Tuning a nanobody against an iron-molybdenum cofactor biosynthesis protein

The target was a bacterial dinitrogenase iron-molybdenum cofactor biosynthesis protein. Its site combined helix, loop and strand, with charged side chains surrounding a pair of loop glycines.

Target sequence: MKVAIPINRPREGGDYRVSSHFGKAFGFLIVDTESGEKRFVENPRNSLKLTHGAGKLIAQLFEREGISAVLLKEIGRGAFKHLKERGIEIYLIPKEVKEADKVLKMFKERKLAILEAPNEEETH

Starting nanobody (VHH) sequence: QLQLVESGGGLVQAGGSLRLSCTASGSTYLMGWFRQGPGKEREFVAYIRVDGGSTYYADSVKGRFTISRDNAKNTLYLQMNSLKSEDTAVYYCAARGLGGPQFSVWGKGTRVTVSS

Co-folded model of the target and the binder:
Amino acid sequence: MKVAIPINRPREGGDYRVSSHFGKAFGFLIVDTESGEKRFVENPRNSLKLTHGAGKLIAQLFEREGISAVLLKEIGRGAFKHLKERGIEIYLIPKEVKEADKVLKMFKERKLAILEAPNEEETH
Amino acid sequence: QLQLVESGGGLVQAGGSLRLSCTASGSTYLMGWFRQGPGKEREFVAYIRVDGGSTYYADSVKGRFTISRDNAKNTLYLQMNSLKSEDTAVYYCAARGLGGPQFSVWGKGTRVTVSS
């Protein structure tokens, strides 16, 4: 299956750090959990210079990429709706976890809870 | 291979009710309903997770439609109440296929027409 993790701007050395934000994340790490292959995709809002409405564009990107689940810390009502309507599962990353590789390990070990409702006040 | 067969569509007057059914030929843990109105793109209606029974509804149907599942019959239901003309559509059952992305298997649809 393919999963997505919102990440901060990658640093020299290739380490991926989890973003606290979904809609405003710099980009997304896409991981095929079967092969372990990883690919970085920039947030579509960056190239379009959007300050609002990115949640739909991100959900459309995830649908095109065949994303089955997203692992995140926070998500607003609008983006949550767009993901759920596409059947994309949303898993909650614990606040203290900052490394994408640790998140992936926890996901594979079934240690992440499903997020059943938005957990951030709606913003654009 | 998972197959989905819808039934229960028909003609109904505004304010009326109708129940759709979808029988699955195999196991899945995520099932849902989508619809396509005349001249419109297909849109999400509701889904249910089989394991926990948790549900999610589009805002346009919340409070009027109820999704449910009979696990023994492997059958998904959509109870539609207080129907409006804008609910006129072909209704599709969808599910997650084995090894596939979400909503990767689709039924052929059942037509619902709401007359005024």

Residues are numbered sequentially along each chain, without an antibody numbering scheme. All structures were predicted, and every effect described came from a computed assessment of the interface rather than a measurement. The core of the site ran from a target helix bearing Lys84, Glu85 and Arg86, through Gly87, to Glu89 in a strand. Each round made one mutation in the baseline, the best design up to that point.

In the first round, L30R made the predicted affinity far lower. Binder Leu30 had only grazed target Gly87, yet with arginine the nanobody could not be placed reliably. So light a contact explained little, although a long, charged side chain may have been hard to accommodate near the loop.

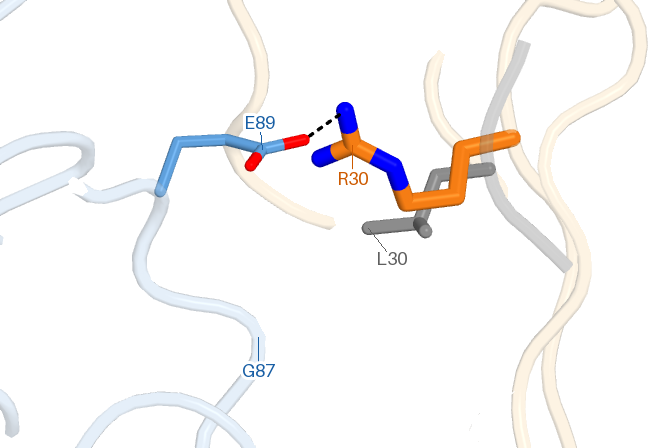
L30R beside target Gly87 and Glu89, with the old side chain in gray, the new one in orange and target residues in blue. Here and below, any dashes link polar atoms that lie close in one sampled model; only those that persist from model to model count as bonds in the text.

The second round, Y56Q, ranked far lower than the starting design. Binder Tyr56 had rested against target Lys84 and Glu85, whereas the glutamine variant had no dependable pose. An aromatic ring can cover the hydrocarbon stems of charged residues, which a flexible amide probably did less well.

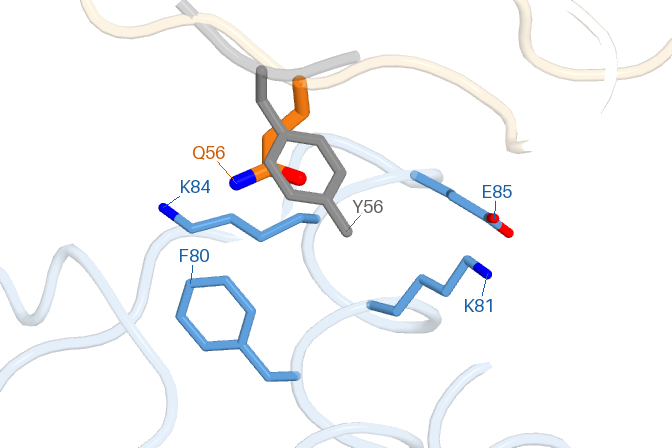
Y56Q with target Phe80, Lys81, Lys84 and Glu85.

At the same position, Y56K was strongly disfavored by the calculation. Lysine might in principle have paired with target Glu85, but no convincing complex emerged. It lacked the ring and would have brought positive charge toward target Lys84.

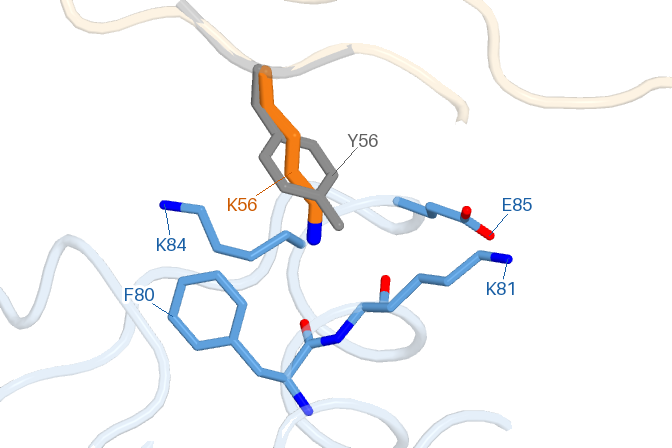
Y56K overlaid on the baseline pose, with target Phe80, Lys81, Lys84 and Glu85.

With the opposite charge, Y56D, the modelled interaction also became much weaker. Aspartate could have complemented target Lys84, yet the binding geometry was left uncertain. That both charges fared badly pointed to the missing ring as the common cause.

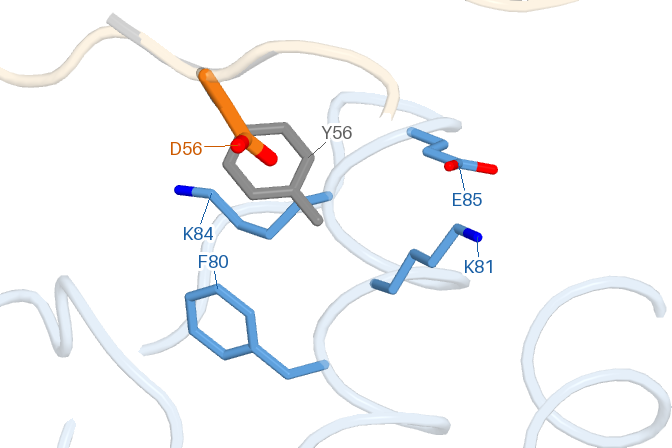
Y56D overlaid on the baseline pose, near target Lys84 and Glu85.

Round five tested Y56N, and predicted affinity was again far lower. The small, neutral amide gave no reliable arrangement against the target helix. Together, the four replacements suggested that this position needed the broad packing surface of tyrosine, though no other aromatic residue was tried.

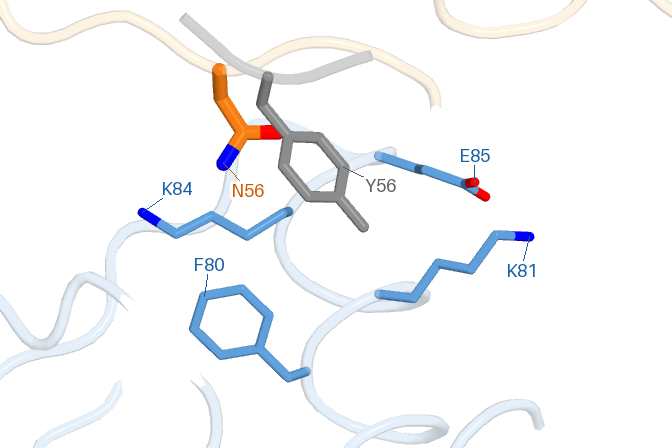
Y56N with target Phe80, Lys81, Lys84 and Glu85.

R49S, in round six, greatly weakened the modelled interaction. Binder Arg49 had lain against target Glu89 and formed a salt bridge with it. Serine had neither the reach nor the charge to do the same, a likely reason that the variant found no settled pose.

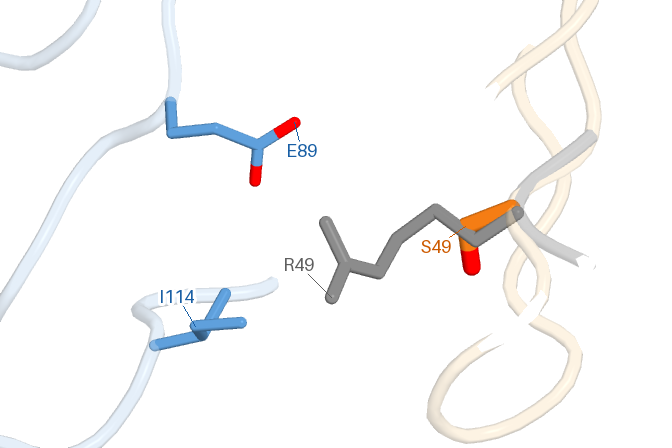
R49S overlaid on the baseline pose, with target Glu89 and Ile114.

The calculation heavily disfavored the next mutation, F103Q. Binder Phe103 had packed against target Arg86 and Gly87, and with glutamine the placement became doubtful. Glycine leaves its backbone open to a flat ring, and a polar, flexible side chain was probably a poor substitute.

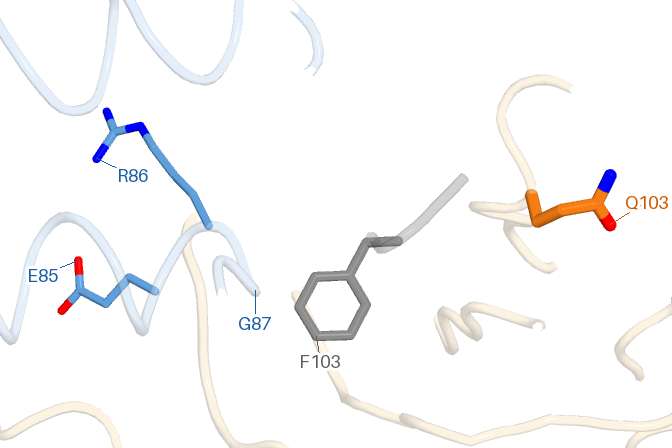
F103Q overlaid on the baseline pose, with target Glu85, Arg86 and Gly87.

In round eight, P101A ranked higher and became the baseline. Binder Pro101 had brushed target Gly66, and alanine lightly touched both Gly66 and Ser68. The larger changes lay elsewhere. Binder Tyr29 gained packing and a hydrogen bond with target Glu89, and binder Leu30 settled against target Gly87. Meanwhile, binder Asp59 lost its salt bridge to target Lys81, and binder Gln102 its hydrogen bond to the Gly87 backbone. Removing the constraint of proline may have let the nanobody's third binding loop, CDR3, seat differently.

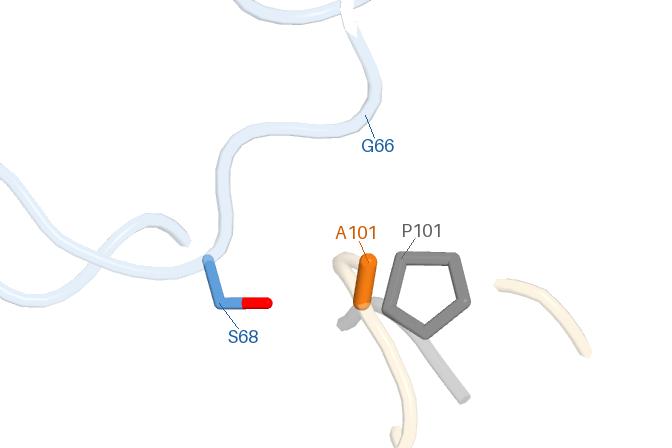
P101A with target Gly66 and Ser68.

Made on this new baseline, Y47E gave a far lower predicted affinity. Binder Tyr47 had both packed against target Lys84 and hydrogen-bonded to it. Glutamate offered a possible salt bridge but produced no trustworthy pose, suggesting that complementary charge could not replace a ring along this lysine.

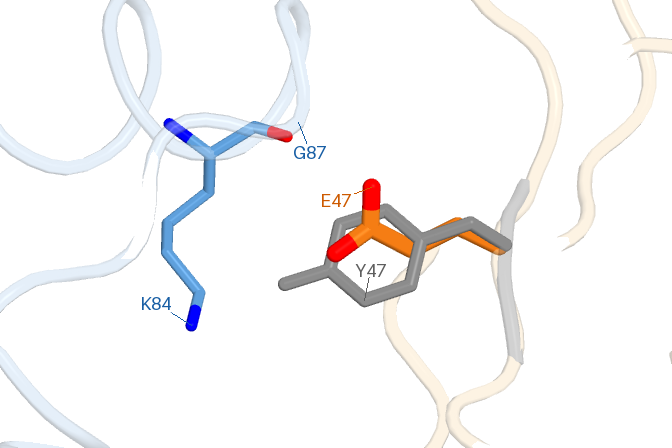
Y47E overlaid on the baseline pose, with target Lys84 and Gly87.

Round ten, L30A, ranked far below the baseline. Binder Leu30 by now lay against target Gly87, and trimming it left the complex poorly defined. Since arginine had also been disfavored, the position appeared to need nonpolar bulk.

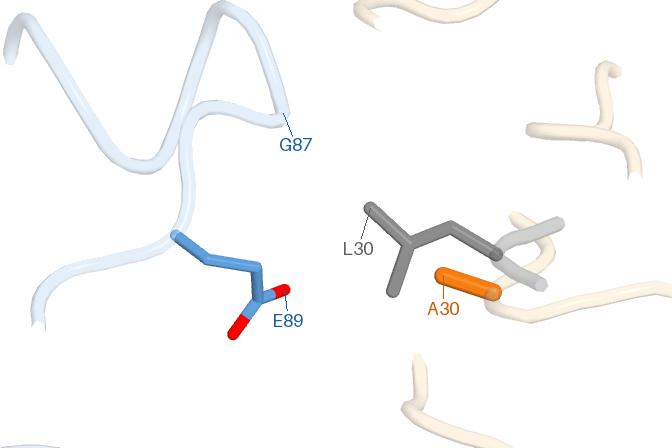
L30A with target Gly87 and Glu89.

The charge reversal R96E made the modelled interaction much weaker. Binder Arg96 had contacted target Ser68 and hydrogen-bonded to the backbone of Ser68 and Gly87. A glutamate side chain cannot donate hydrogen bonds to backbone carbonyls, which may explain why the variant could not be positioned with confidence.

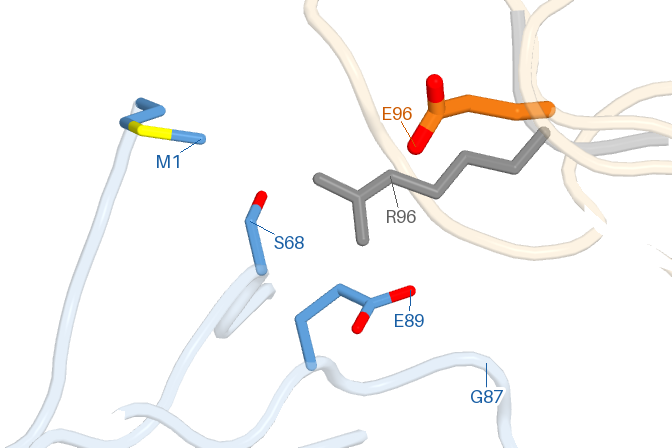
R96E overlaid on the baseline pose, with target Met1, Ser68, Gly87 and Glu89.

In round twelve, R49L was strongly disfavored. In the baseline, binder Arg49 formed salt bridges with target Glu89 and Glu116, while lying near the positive charge of target Lys84. Leucine would have relieved that repulsion, but it yielded no reliable pose. As with serine, losing the pairing with acidic residues seemed to be decisive.

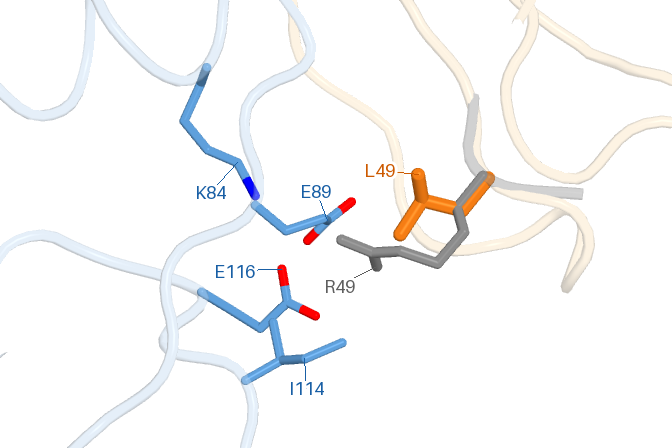
R49L overlaid on the baseline pose, with target Lys84, Glu89, Ile114 and Glu116.

Predicted affinity was higher with G99N, which was carried forward alongside P101A. Neither glycine nor asparagine at this position made a lasting contact with the target, although binder Gln102 gained packing against target Glu63. The benefit may therefore have been indirect, through the shape of CDR3.

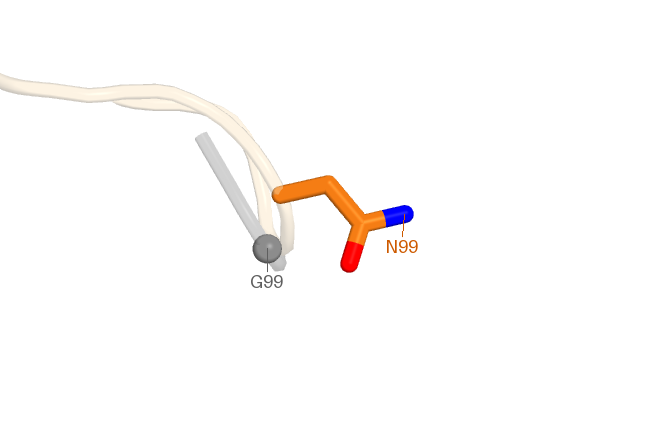
G99N, with no target residue near enough to be drawn.

Round fourteen introduced L98R, which strengthened the modelled interaction and joined the baseline. Binder Leu98 had made no persistent contact, and the arginine lay near target Arg110, a pairing of like charges that could not explain the gain. Neighboring residues offered a possible reason: binder Asn99 now packed against target Met1, and the backbone of binder Gly100 hydrogen-bonded to target Ser68.

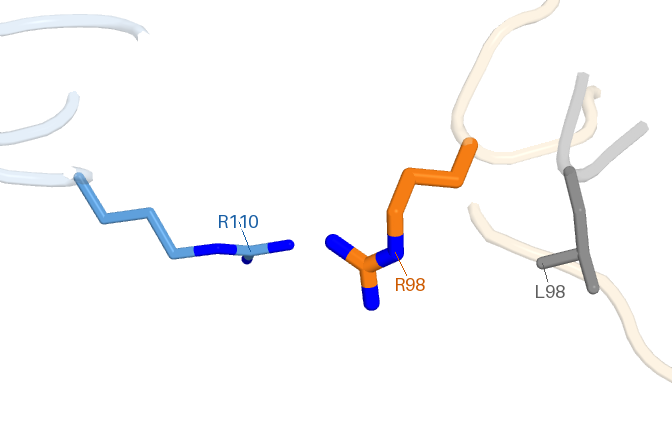
L98R with target Arg110.

S54L came next and ranked far lower. Binder Ser54 had scarcely reached target Glu116, whereas leucine packed against it. Binder Arg49, however, lost its salt bridge to Glu116, along with its proximity to target Lys84. Giving a carboxylate a nonpolar neighbor in place of a charged partner was probably a poor exchange.

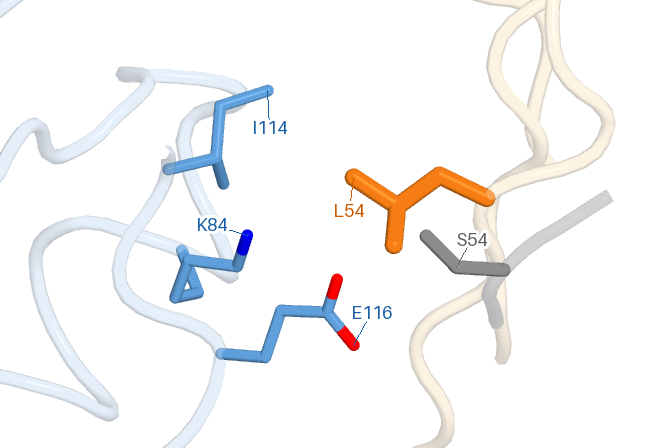
S54L with target Lys84, Ile114 and Glu116.

In round sixteen, F103H lowered the predicted affinity sharply. Where binder Phe103 had covered target Arg86 and Gly87, histidine left the docking uncertain. Taken with the glutamine result, this implied that a ring alone was insufficient, and that the size and nonpolar character of phenylalanine mattered.

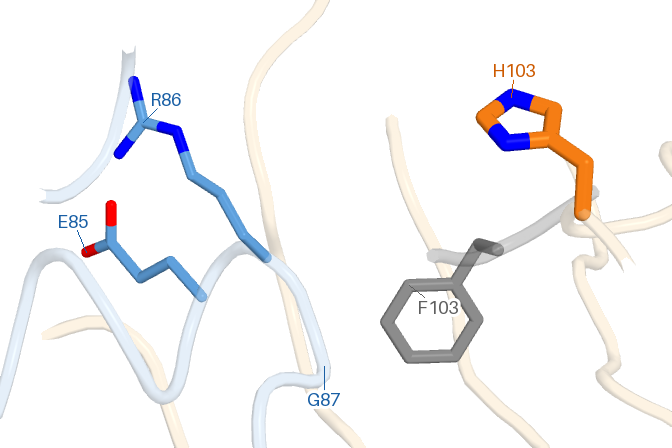
F103H overlaid on the baseline pose, with target Glu85, Arg86 and Gly87.

R98E was disfavored by the calculation, so arginine stayed. The mutation removed the like charge near target Arg110, but glutamate found no steady partner and the nanobody shifted. Binder Tyr47 gained packing against target Gly87, while binder Gln102 met target Ser68 and hydrogen-bonded to the Gly87 backbone. These gains apparently did not repay the loss of binder Tyr29's contacts with target Glu89 and of the salt bridge from binder Arg49 to target Glu116.

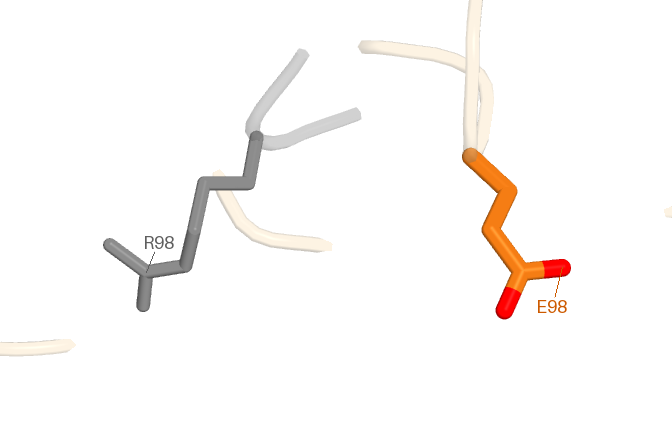
R98E with the earlier binder overlaid on the new pose, and no target residue near enough to be drawn.

With G100E, the predicted affinity was essentially unchanged, and the baseline kept its glycine. Both residues hydrogen-bonded to target Ser68 through the backbone, which probably explained why adding this side chain mattered so little.

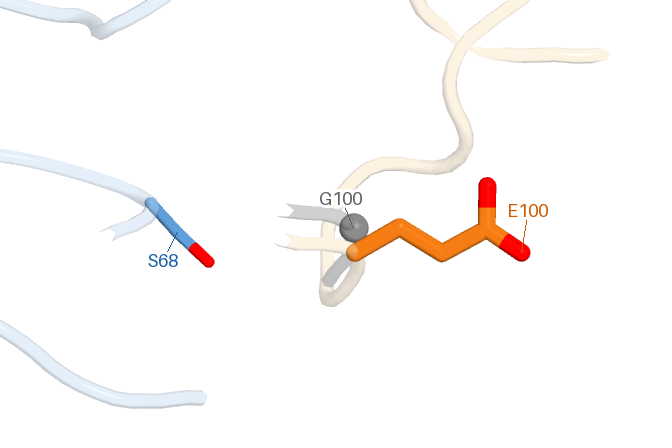
G100E with target Ser68.

The best design overall thus combined L98R, G99N and P101A. It ranked far higher than the starting nanobody, and its interface was predicted with confidence.

Final sequence: QLQLVESGGGLVQAGGSLRLSCTASGSTYLMGWFRQGPGKEREFVAYIRVDGGSTYYADSVKGRFTISRDNAKNTLYLQMNSLKSEDTAVYYCAARGRNGAQFSVWGKGTRVTVSS

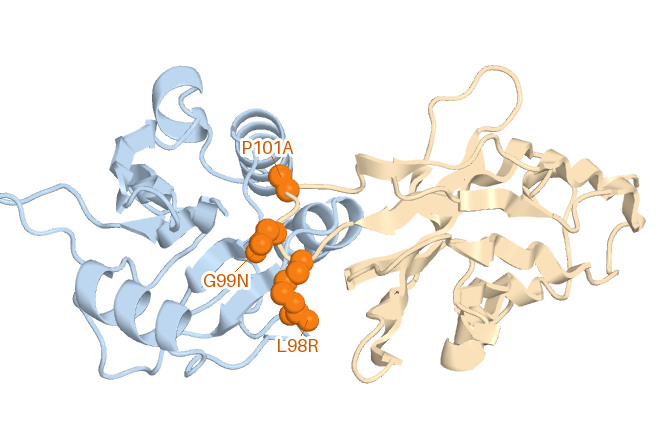
The whole final complex, with the target in pale blue, the binder in pale orange and the side chains that differ from the start as orange spheres.

On this target, the predictions favored a binder that laid aromatic and nonpolar side chains over the helix and the adjoining loop. In the final model, binder Tyr47 lay against target Lys84, Tyr56 against target Phe80 and Lys84, Phe103 against target Arg86 and Gly87, and Leu30 against that same glycine. Arginine was preferred at binder position 49, to pair with target Glu89 and Glu116, and at position 96, to bond to the target backbone at Ser68 and Gly87. Binder Tyr29 and Phe44 contacted target Glu89 and Glu85, respectively, but were never varied.

The room for predicted improvement lay in CDR3, where Arg98, Asn99 and Ala101 were favored, probably because they helped the loop settle against target Met1, Gly66 and Ser68. Binder position 100 accepted either glycine or glutamate. The calculations argued against exchanging the tested rings for polar or charged groups, shrinking or charging Leu30, replacing Arg49 or Arg96, and placing leucine at position 54 or glutamate at 98. Even on so charged a surface, they favored keeping existing packing and salt bridges over adding a charge that merely looked complementary.